The target is a VOC family protein from Streptomycetaceae.

Target sequence: MPILKTYARLWADGLDHSLPLLRTLTGAEPDLLFRFHEIELAAIGDFLVIAGPPSERAKYAHASATVVVSDLDELSEALEAAGAVVTTPETASPTGRFLYARHADGAEVEYVEWVPELVRRIVHRSS

Starting binder: QDLLDFEELAKYMEDVFKKNGISPEEFMKKQGMSEEEFRKFLMAMALLSLFGPGLFKDFWNELFN

Predicted complex (target, then binder):
């Protein structure tokens, strides 16, 4: 179940408040910019920024990270053995499957597995 | 460092739209999007499905259901 990628989630009133610093710190431009209603999302470096009015972004504030793993079933077994609780059961998406789990210490994370064949089509390793 | 193929991502998400009975042309007309705006939207949806599939599911349901 190796971890392939981790995105730390950040919350802000607007992307204009957070992106200038994150561009400087990461040396990158956002891979994702998305707006839906009053919510704006940006993926930049290893951060996923969720921006909008406090009441709107609070709906998504329960999970602090996205963690992409190679095998969600193996991960789920390890989580349960460690006393974590699955708060959203394994759910399919167009690019794989995901679950939410709350660790025994109270941290909540979105765990994600990408479809392997899709990953081979869309991920190019730089060297 | 891995690089994402954004053209393949947009193509993949367009196929997802079609499999769910959503015509790209009719969607663009309904939303008032140019082809360029639609391609960017497809790419954003695809990336969201990779980085936050739970968020993707919520937005998809709000958009189409």
């Amino acid at each position: 179940m190796p971890i392939l990628k981790t995105y730390a989630r950040l919350w802000a009133d607007g992307l204009d408040h957070s992106l200038p610093l994150l561009r400087t710190l990461t040396g990158a431009e956002p891979d994702l910019l998305f707006r839906f209603h009053e919510i704006e999302l940006a993926a930049i470096g290893d951060f996923l920024v969720i921006a909008g009015p406090p009441s709107e972004r609070a709906k998504y504030a329960h999970a602090s990270a996205t963690v992409v793993v190679s095998d969600l079933d193996e991960l789920s077994e390890a989580l349960e053995a460690a006393g974590a609780v699955v708060t959203t059961p394994e759910t399919a998406s167009p690019t794989g499957r995901f679950l939410y789990a709350r660790h025994a210490d109270g941290a909540e994370v979105e765990y994600v597995e990408w479809v392997p064949e899709l990953v081979r089509r869309i991920v190019h390793r730089s060297s | 460092q891995d690089l994402l193929d954004f053209e393949e991502l947009a193509k993949y998400m367009e196929d997802v739209f079609k499999k769910n009975g959503i015509s790209p042309e009719e969607f663009m007309k309904k939303q008032g999007m140019s082809e360029e705006e639609f391609r960017k939207f497809l790419m954003a949806m695809a990336l969201l499905s990779l980085f936050g599939p739970g968020l993707f599911k919520d937005f998809w349901n709000e958009l189409f259901n």

All structures and outcomes described here are computed, and none has been confirmed by experiment.

## Variant 1

Y12R with G52A is a predicted gain for binding, and the variant becomes the working design. Binder Tyr12 hydrogen-bonds to the backbone of target Pro94 and rests on Leu118, whereas arginine lies against target Val115. Binder Ala52 makes only glancing contact. Binder Met13 and Ser49 gain packing on target Pro94, which may help, but neither replacement is tested alone.

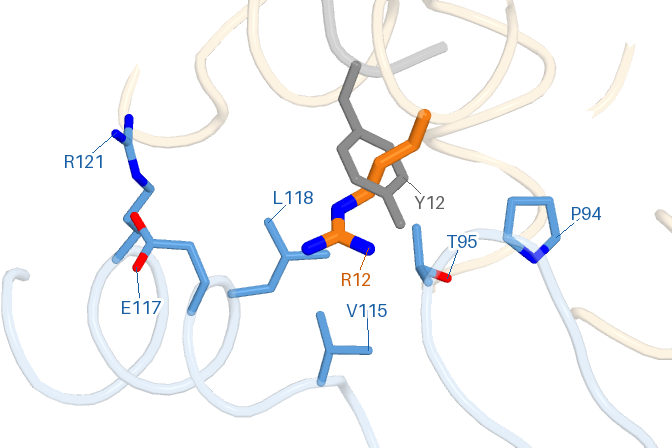
Y12R near target Pro94, Val115 and Leu118, with the old side chain gray, the new one orange and target residues blue. In every panel, a dashed line is a polar contact in that particular model; the text counts only contacts that most of the models share.

## Variant 2

The L55H, F59Y, E62K variant is predicted to bind less tightly than the working design and is dropped. Binder positions 55 and 59 both leave target Leu41, and Lys62 loses the glutamate's contact with target Phe36. Binder Tyr59 gains a hydrogen bond to target His37, but four binder residues, including Tyr59, release target Phe34. The lost hydrophobic packing probably outweighs the new bond.

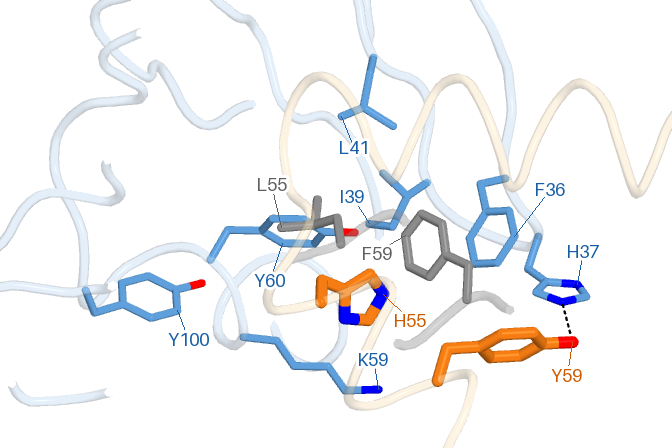
F59Y and L55H near target Phe36, His37, Leu41 and Tyr60.

## Variant 3

The F56Y form grips the target more tightly in the model and is carried forward. Both rings pack against target Pro94, and the added hydroxyl makes no evident hydrogen bond, so the contacts do not explain the gain.

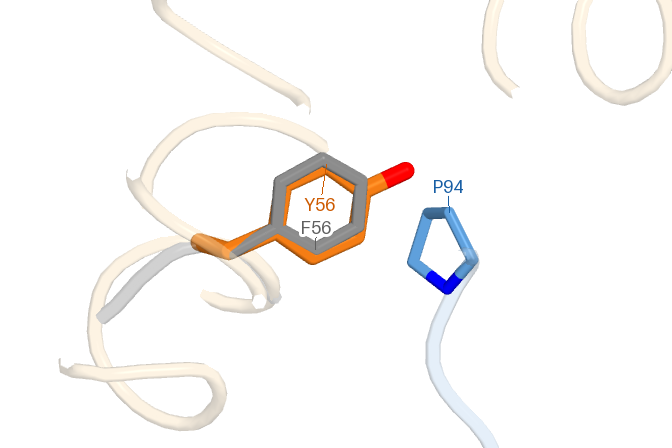
F56Y beside target Pro94.

## Variant 4

With Q1S included, the binder is expected to track the working design closely, and the replacement is not kept. Binder Gln1 only grazes target Asp31, and serine has no stable partner. The neighboring binder backbone gains hydrogen bonds to target Arg125 without apparent benefit.

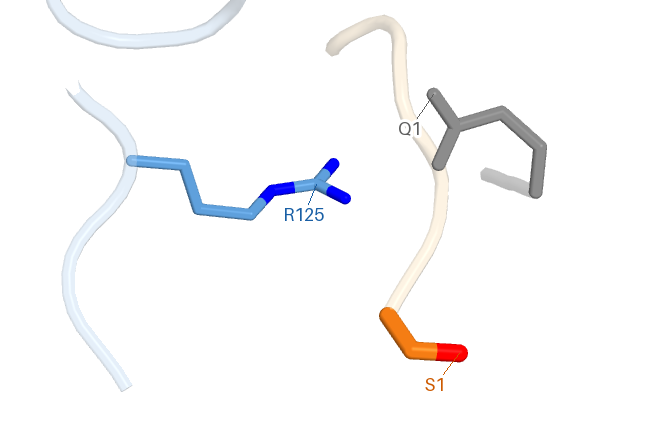
Q1S near target Arg125, with the old binder overlaid on the new pose.

## Variant 5

Computationally, the binder carrying L3I binds comparably to the working design, which stays unchanged. Binder Leu3 lies against target Asp31 and Ile122, while isoleucine keeps neither contact. This packing seems to contribute little in this pose.

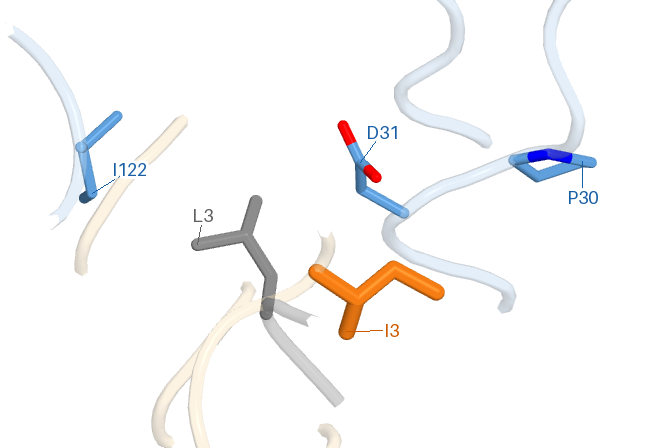
L3I near target Pro30, Asp31 and Ile122.

## Variant 6

L50M, P53G, L55I and E62K together improve predicted binding, and all four enter the working design. The pose shifts. Binder Met50 stays on target Thr95 and Trp114, trades Ile122 for Leu118, and adds a backbone hydrogen bond to Thr95. Binder Gly53 gives up proline's packing on target Phe98, Glu110 and Val112 but bonds to Glu110 through its backbone.

Binder Ile55 keeps target Tyr60 and loses Leu41. Binder Lys62 abandons target Phe36 and His37 and approaches the like-charged target Lys59. Flexible methionine and glycine may let the backbone settle into better hydrogen bonds, though no single replacement can be credited.

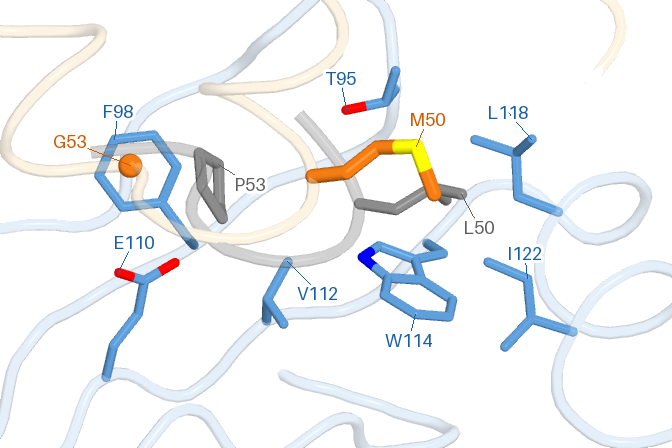
L50M and P53G near target Thr95, Phe98, Glu110, Trp114 and Leu118.

## Variant 7

The L9F, F41Y, A52V, F59I variant has weaker predicted binding and is set aside. Binder Phe9 adds contact with target Thr95, Val52 reaches target Leu41 and Ile50, and Tyr41 stays on target Phe36. However, binder Ile59 loses target His37, and binder Arg12 and Ser49 lose contacts with target Pro94. The extra bulk may disturb the fit around that loop.

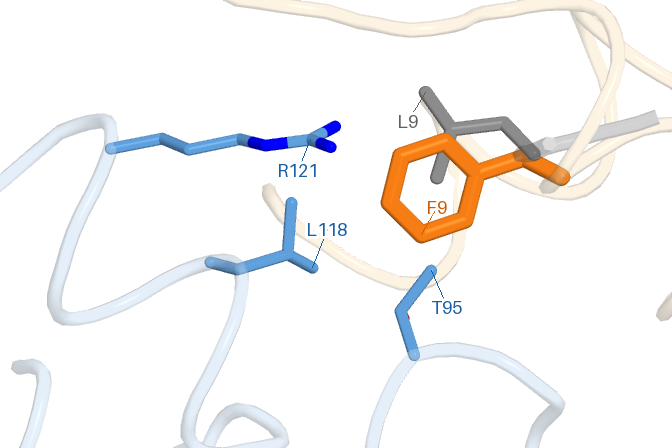
L9F near target Thr95, Leu118 and Arg121.

## Variant 8

The R12F, L48R, Y56W form grips far less tightly in the model and is discarded. The pose shifts, and binder Phe12 exchanges arginine's contacts with target Pro94 for broad packing from Thr95 to Ile122. Binder Trp56 keeps tyrosine's partners. Binder Arg48 hydrogen-bonds to the backbone of target Ile39 but loses leucine's contacts with Phe34 and Phe36. Placing a charge in this hydrophobic patch is a plausible cause.

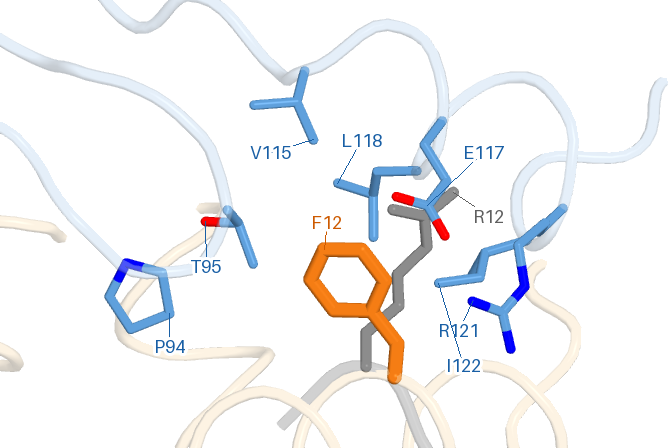
R12F near target Pro94, Thr95, Val115 and Leu118, with the old binder overlaid on the new pose.

## Variant 9

With L47F and Y56Q, the binder is expected to fall far short of the working design, so neither is kept. Binder Phe47 covers target Leu32 and Phe34 as leucine does. Binder Gln56 loses all of tyrosine's packing on target Ser93, Pro94 and Phe98. Aromatic rings stack well on proline, making the missing ring the likelier cause.

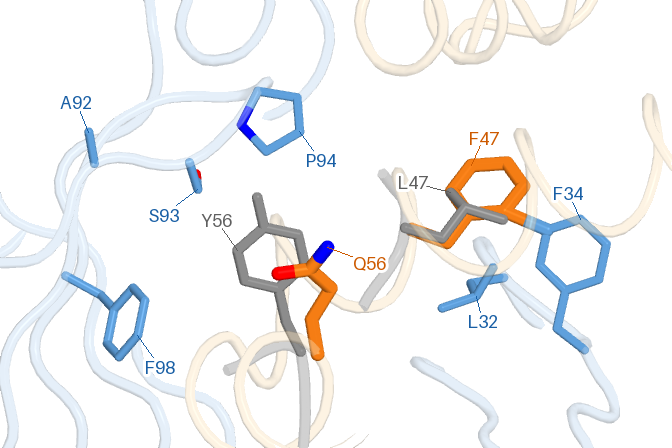
L47F and Y56Q near target Leu32, Phe34, Pro94 and Phe98.

## Variant 10

Computationally, the binder carrying L47E, L48F, F51M and D58N compares very unfavorably with the working design and is dropped. All four positions keep their partners, and binder Phe48 adds target Ile39, so these contacts offer little explanation. Binder Glu47 may be costly because it sets a charge against target Leu32 and Phe34. Binder Leu4 and Leu9 also lose their earlier packing on target Ile122 and Leu118, respectively.

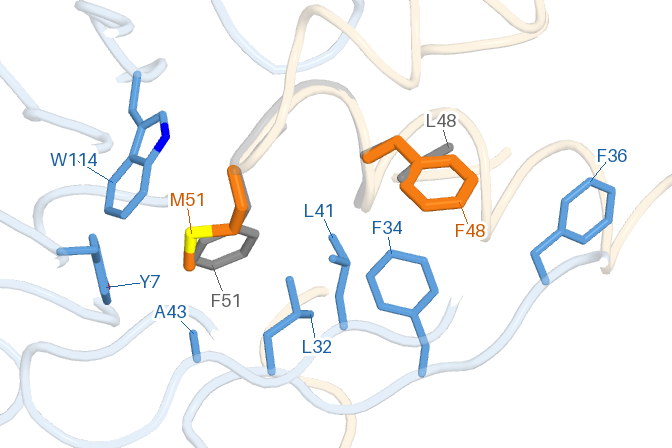
F51M and L48F near target Tyr7, Phe34, Phe36, Leu41 and Trp114.

## Variant 11

L3A, L9V, L48R and K57G together bring a large predicted loss and are not retained. The model cannot place this binder reliably, so its new contacts are unknown. The replacements shorten binder side chains that meet target Ile122, Leu118 and Thr91. They also put arginine at binder position 48, as in variant 8, again suggesting that target Phe34 and Phe36 favor a nonpolar partner.

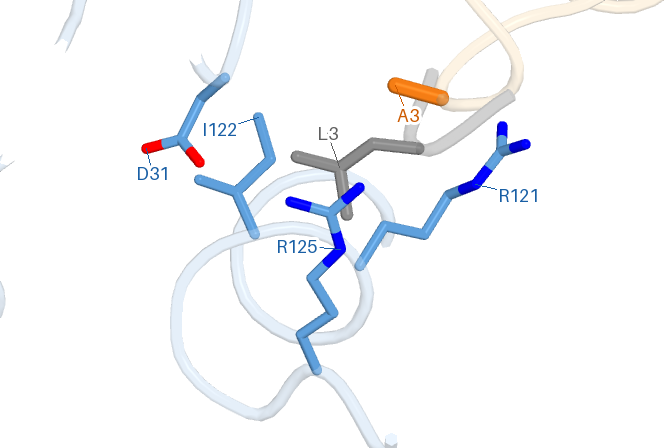
L3A near target Asp31, Arg121, Ile122 and Arg125.

## Variant 12

The L3A, L4V, L47M, G53K variant is predicted to bind far less tightly and is discarded. Its placement is also uncertain. In the working design, binder Leu3 and Leu4 cover target Ile122, Leu47 covers target Leu32 and Phe34, and Gly53 bonds to target Glu110. Reduced packing or crowding by lysine could each contribute.

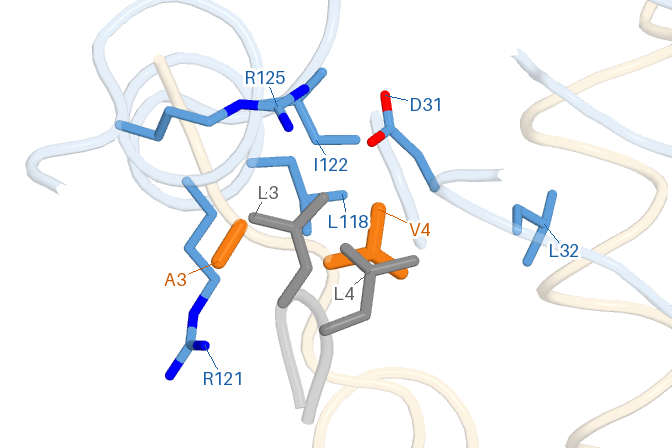
L3A and L4V near target Asp31, Ile122 and Arg125, with the variant overlaid on the earlier pose.

## Variant 13

The L3I, D5S, V16A, Y56F form has a much weaker modelled grip and is set aside. Binder Ile3 loses leucine's contacts, while position 5 remains marginal. Binder Ala16 only brushes target Pro94, and Phe56 retains target Ser93 but loses Pro94 and Phe98. Binder Arg12 and Ser49 also stop packing on that proline. Its exposure may explain the loss, and the result is consistent with the preference for tyrosine in variant 3.

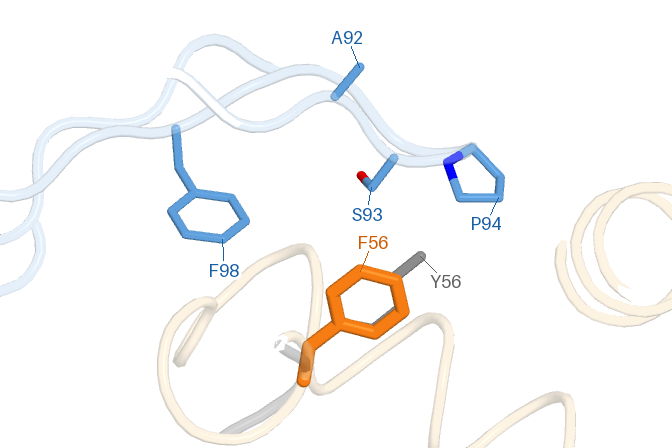
Y56F near target Ser93, Pro94 and Phe98.

## Variant 14

With A44V, M50W, F51I and A52Y, the binder is expected to underperform greatly, and the working design stands. No reliable pose emerges. Three replacements add bulk, at binder Ala44 against target Phe36, Met50 against target Trp114, and Ala52 near target Tyr100. The fourth removes the binder's Phe51 ring from among target Tyr7, Leu32, Ala43, Leu48 and Trp114. These close-fitting sites may not tolerate so much reshaping.

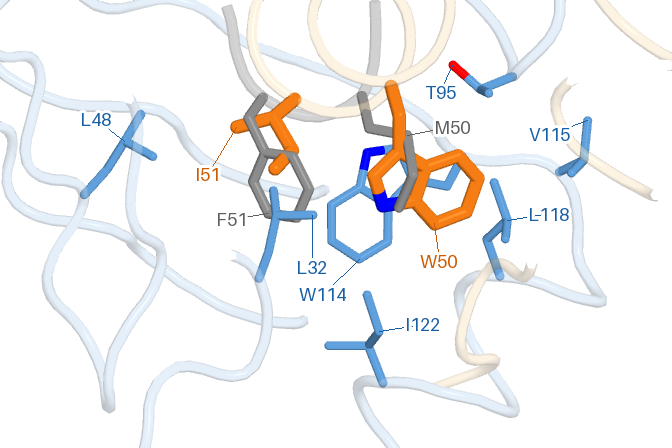
F51I and M50W near target Leu32, Leu48, Thr95 and Trp114, with the variant overlaid on the earlier pose.

## Variant 15

Computationally, the binder carrying Q1S, L3I and L63Y compares favorably with the working design and replaces it. Binder Ser1 has no stable partner, and Ile3 here keeps leucine's contacts while adding packing on target Arg121. Binder Tyr63 hydrogen-bonds to target His37, where leucine made no lasting contact. Q1S and L3I are each neutral alone in an earlier design, so L63Y is the likeliest contributor, although it is not isolated.

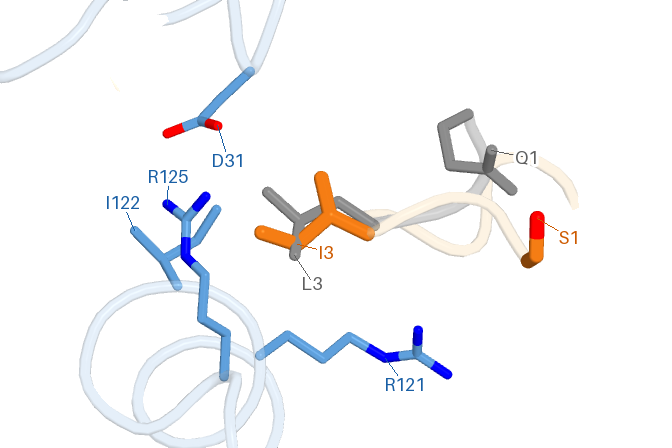
L3I and Q1S near target Asp31, Arg121, Ile122 and Arg125.

## Variant 16

L4R, F41E and S49N together cause a large predicted loss and are not kept. Binder Arg4 leaves target Ile122, and its neighbor Ile3 releases target Arg121 and Arg125, perhaps through repulsion between the arginines. Binder Glu41 hydrogen-bonds to target His37 but sets a charge against Phe36. Binder Asn49 touches target Ser93, giving up serine's packing on Pro94 and hydrogen bond to Thr95.

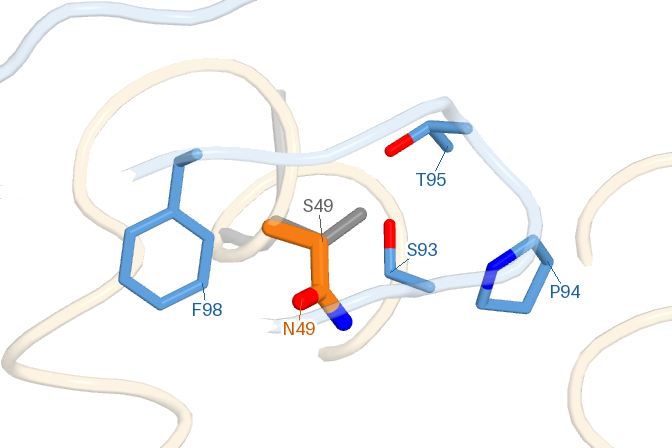
S49N near target Ser93, Pro94, Thr95 and Phe98.

## Final design

Variant 15 is the best overall, with a confidently modelled interface and far stronger predicted binding than the start. It carries Q1S, L3I, Y12R, L50M, G52A, P53G, L55I, F56Y, E62K and L63Y.

Final binder: SDILDFEELAKRMEDVFKKNGISPEEFMKKQGMSEEEFRKFLMAMALLSMFAGGIYKDFWNKYFN

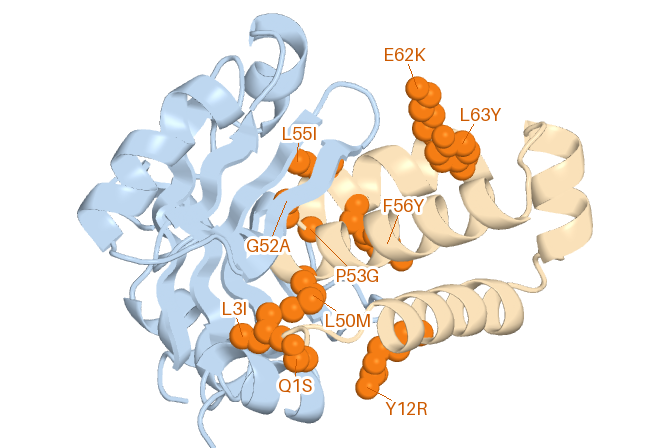
The final complex, with the target pale blue, the binder pale orange and the changed side chains as orange spheres.

## What the target favors

The predictions favor a hydrophobic center, with binder Phe41, Ala44, Leu47, Leu48 and Phe59 covering target Leu32, Phe34, Phe36 and Leu41, and binder Phe51 reaching target Tyr7 and Trp114. Binder Met50, Phe51, Gly53 and Gly54 anchor this region through backbone hydrogen bonds, with small residues at positions 52 to 54.

Around target Pro94 and Thr95, the models favor tyrosine at binder position 56, the only isolated gain, supported by Arg12, Val16 and a small hydrogen-bonding Ser49. At the edges, they favor aliphatic side chains at binder positions 3, 4 and 9 against target Leu118 and Ile122, and probably Tyr63 for target His37.

The predictions disfavor charges at binder positions 4, 41, 47 and 48, loss of the ring at 51 or 56, and bulky side chains at 52 or 53. These cautions come from combined replacements, so each position's share remains uncertain.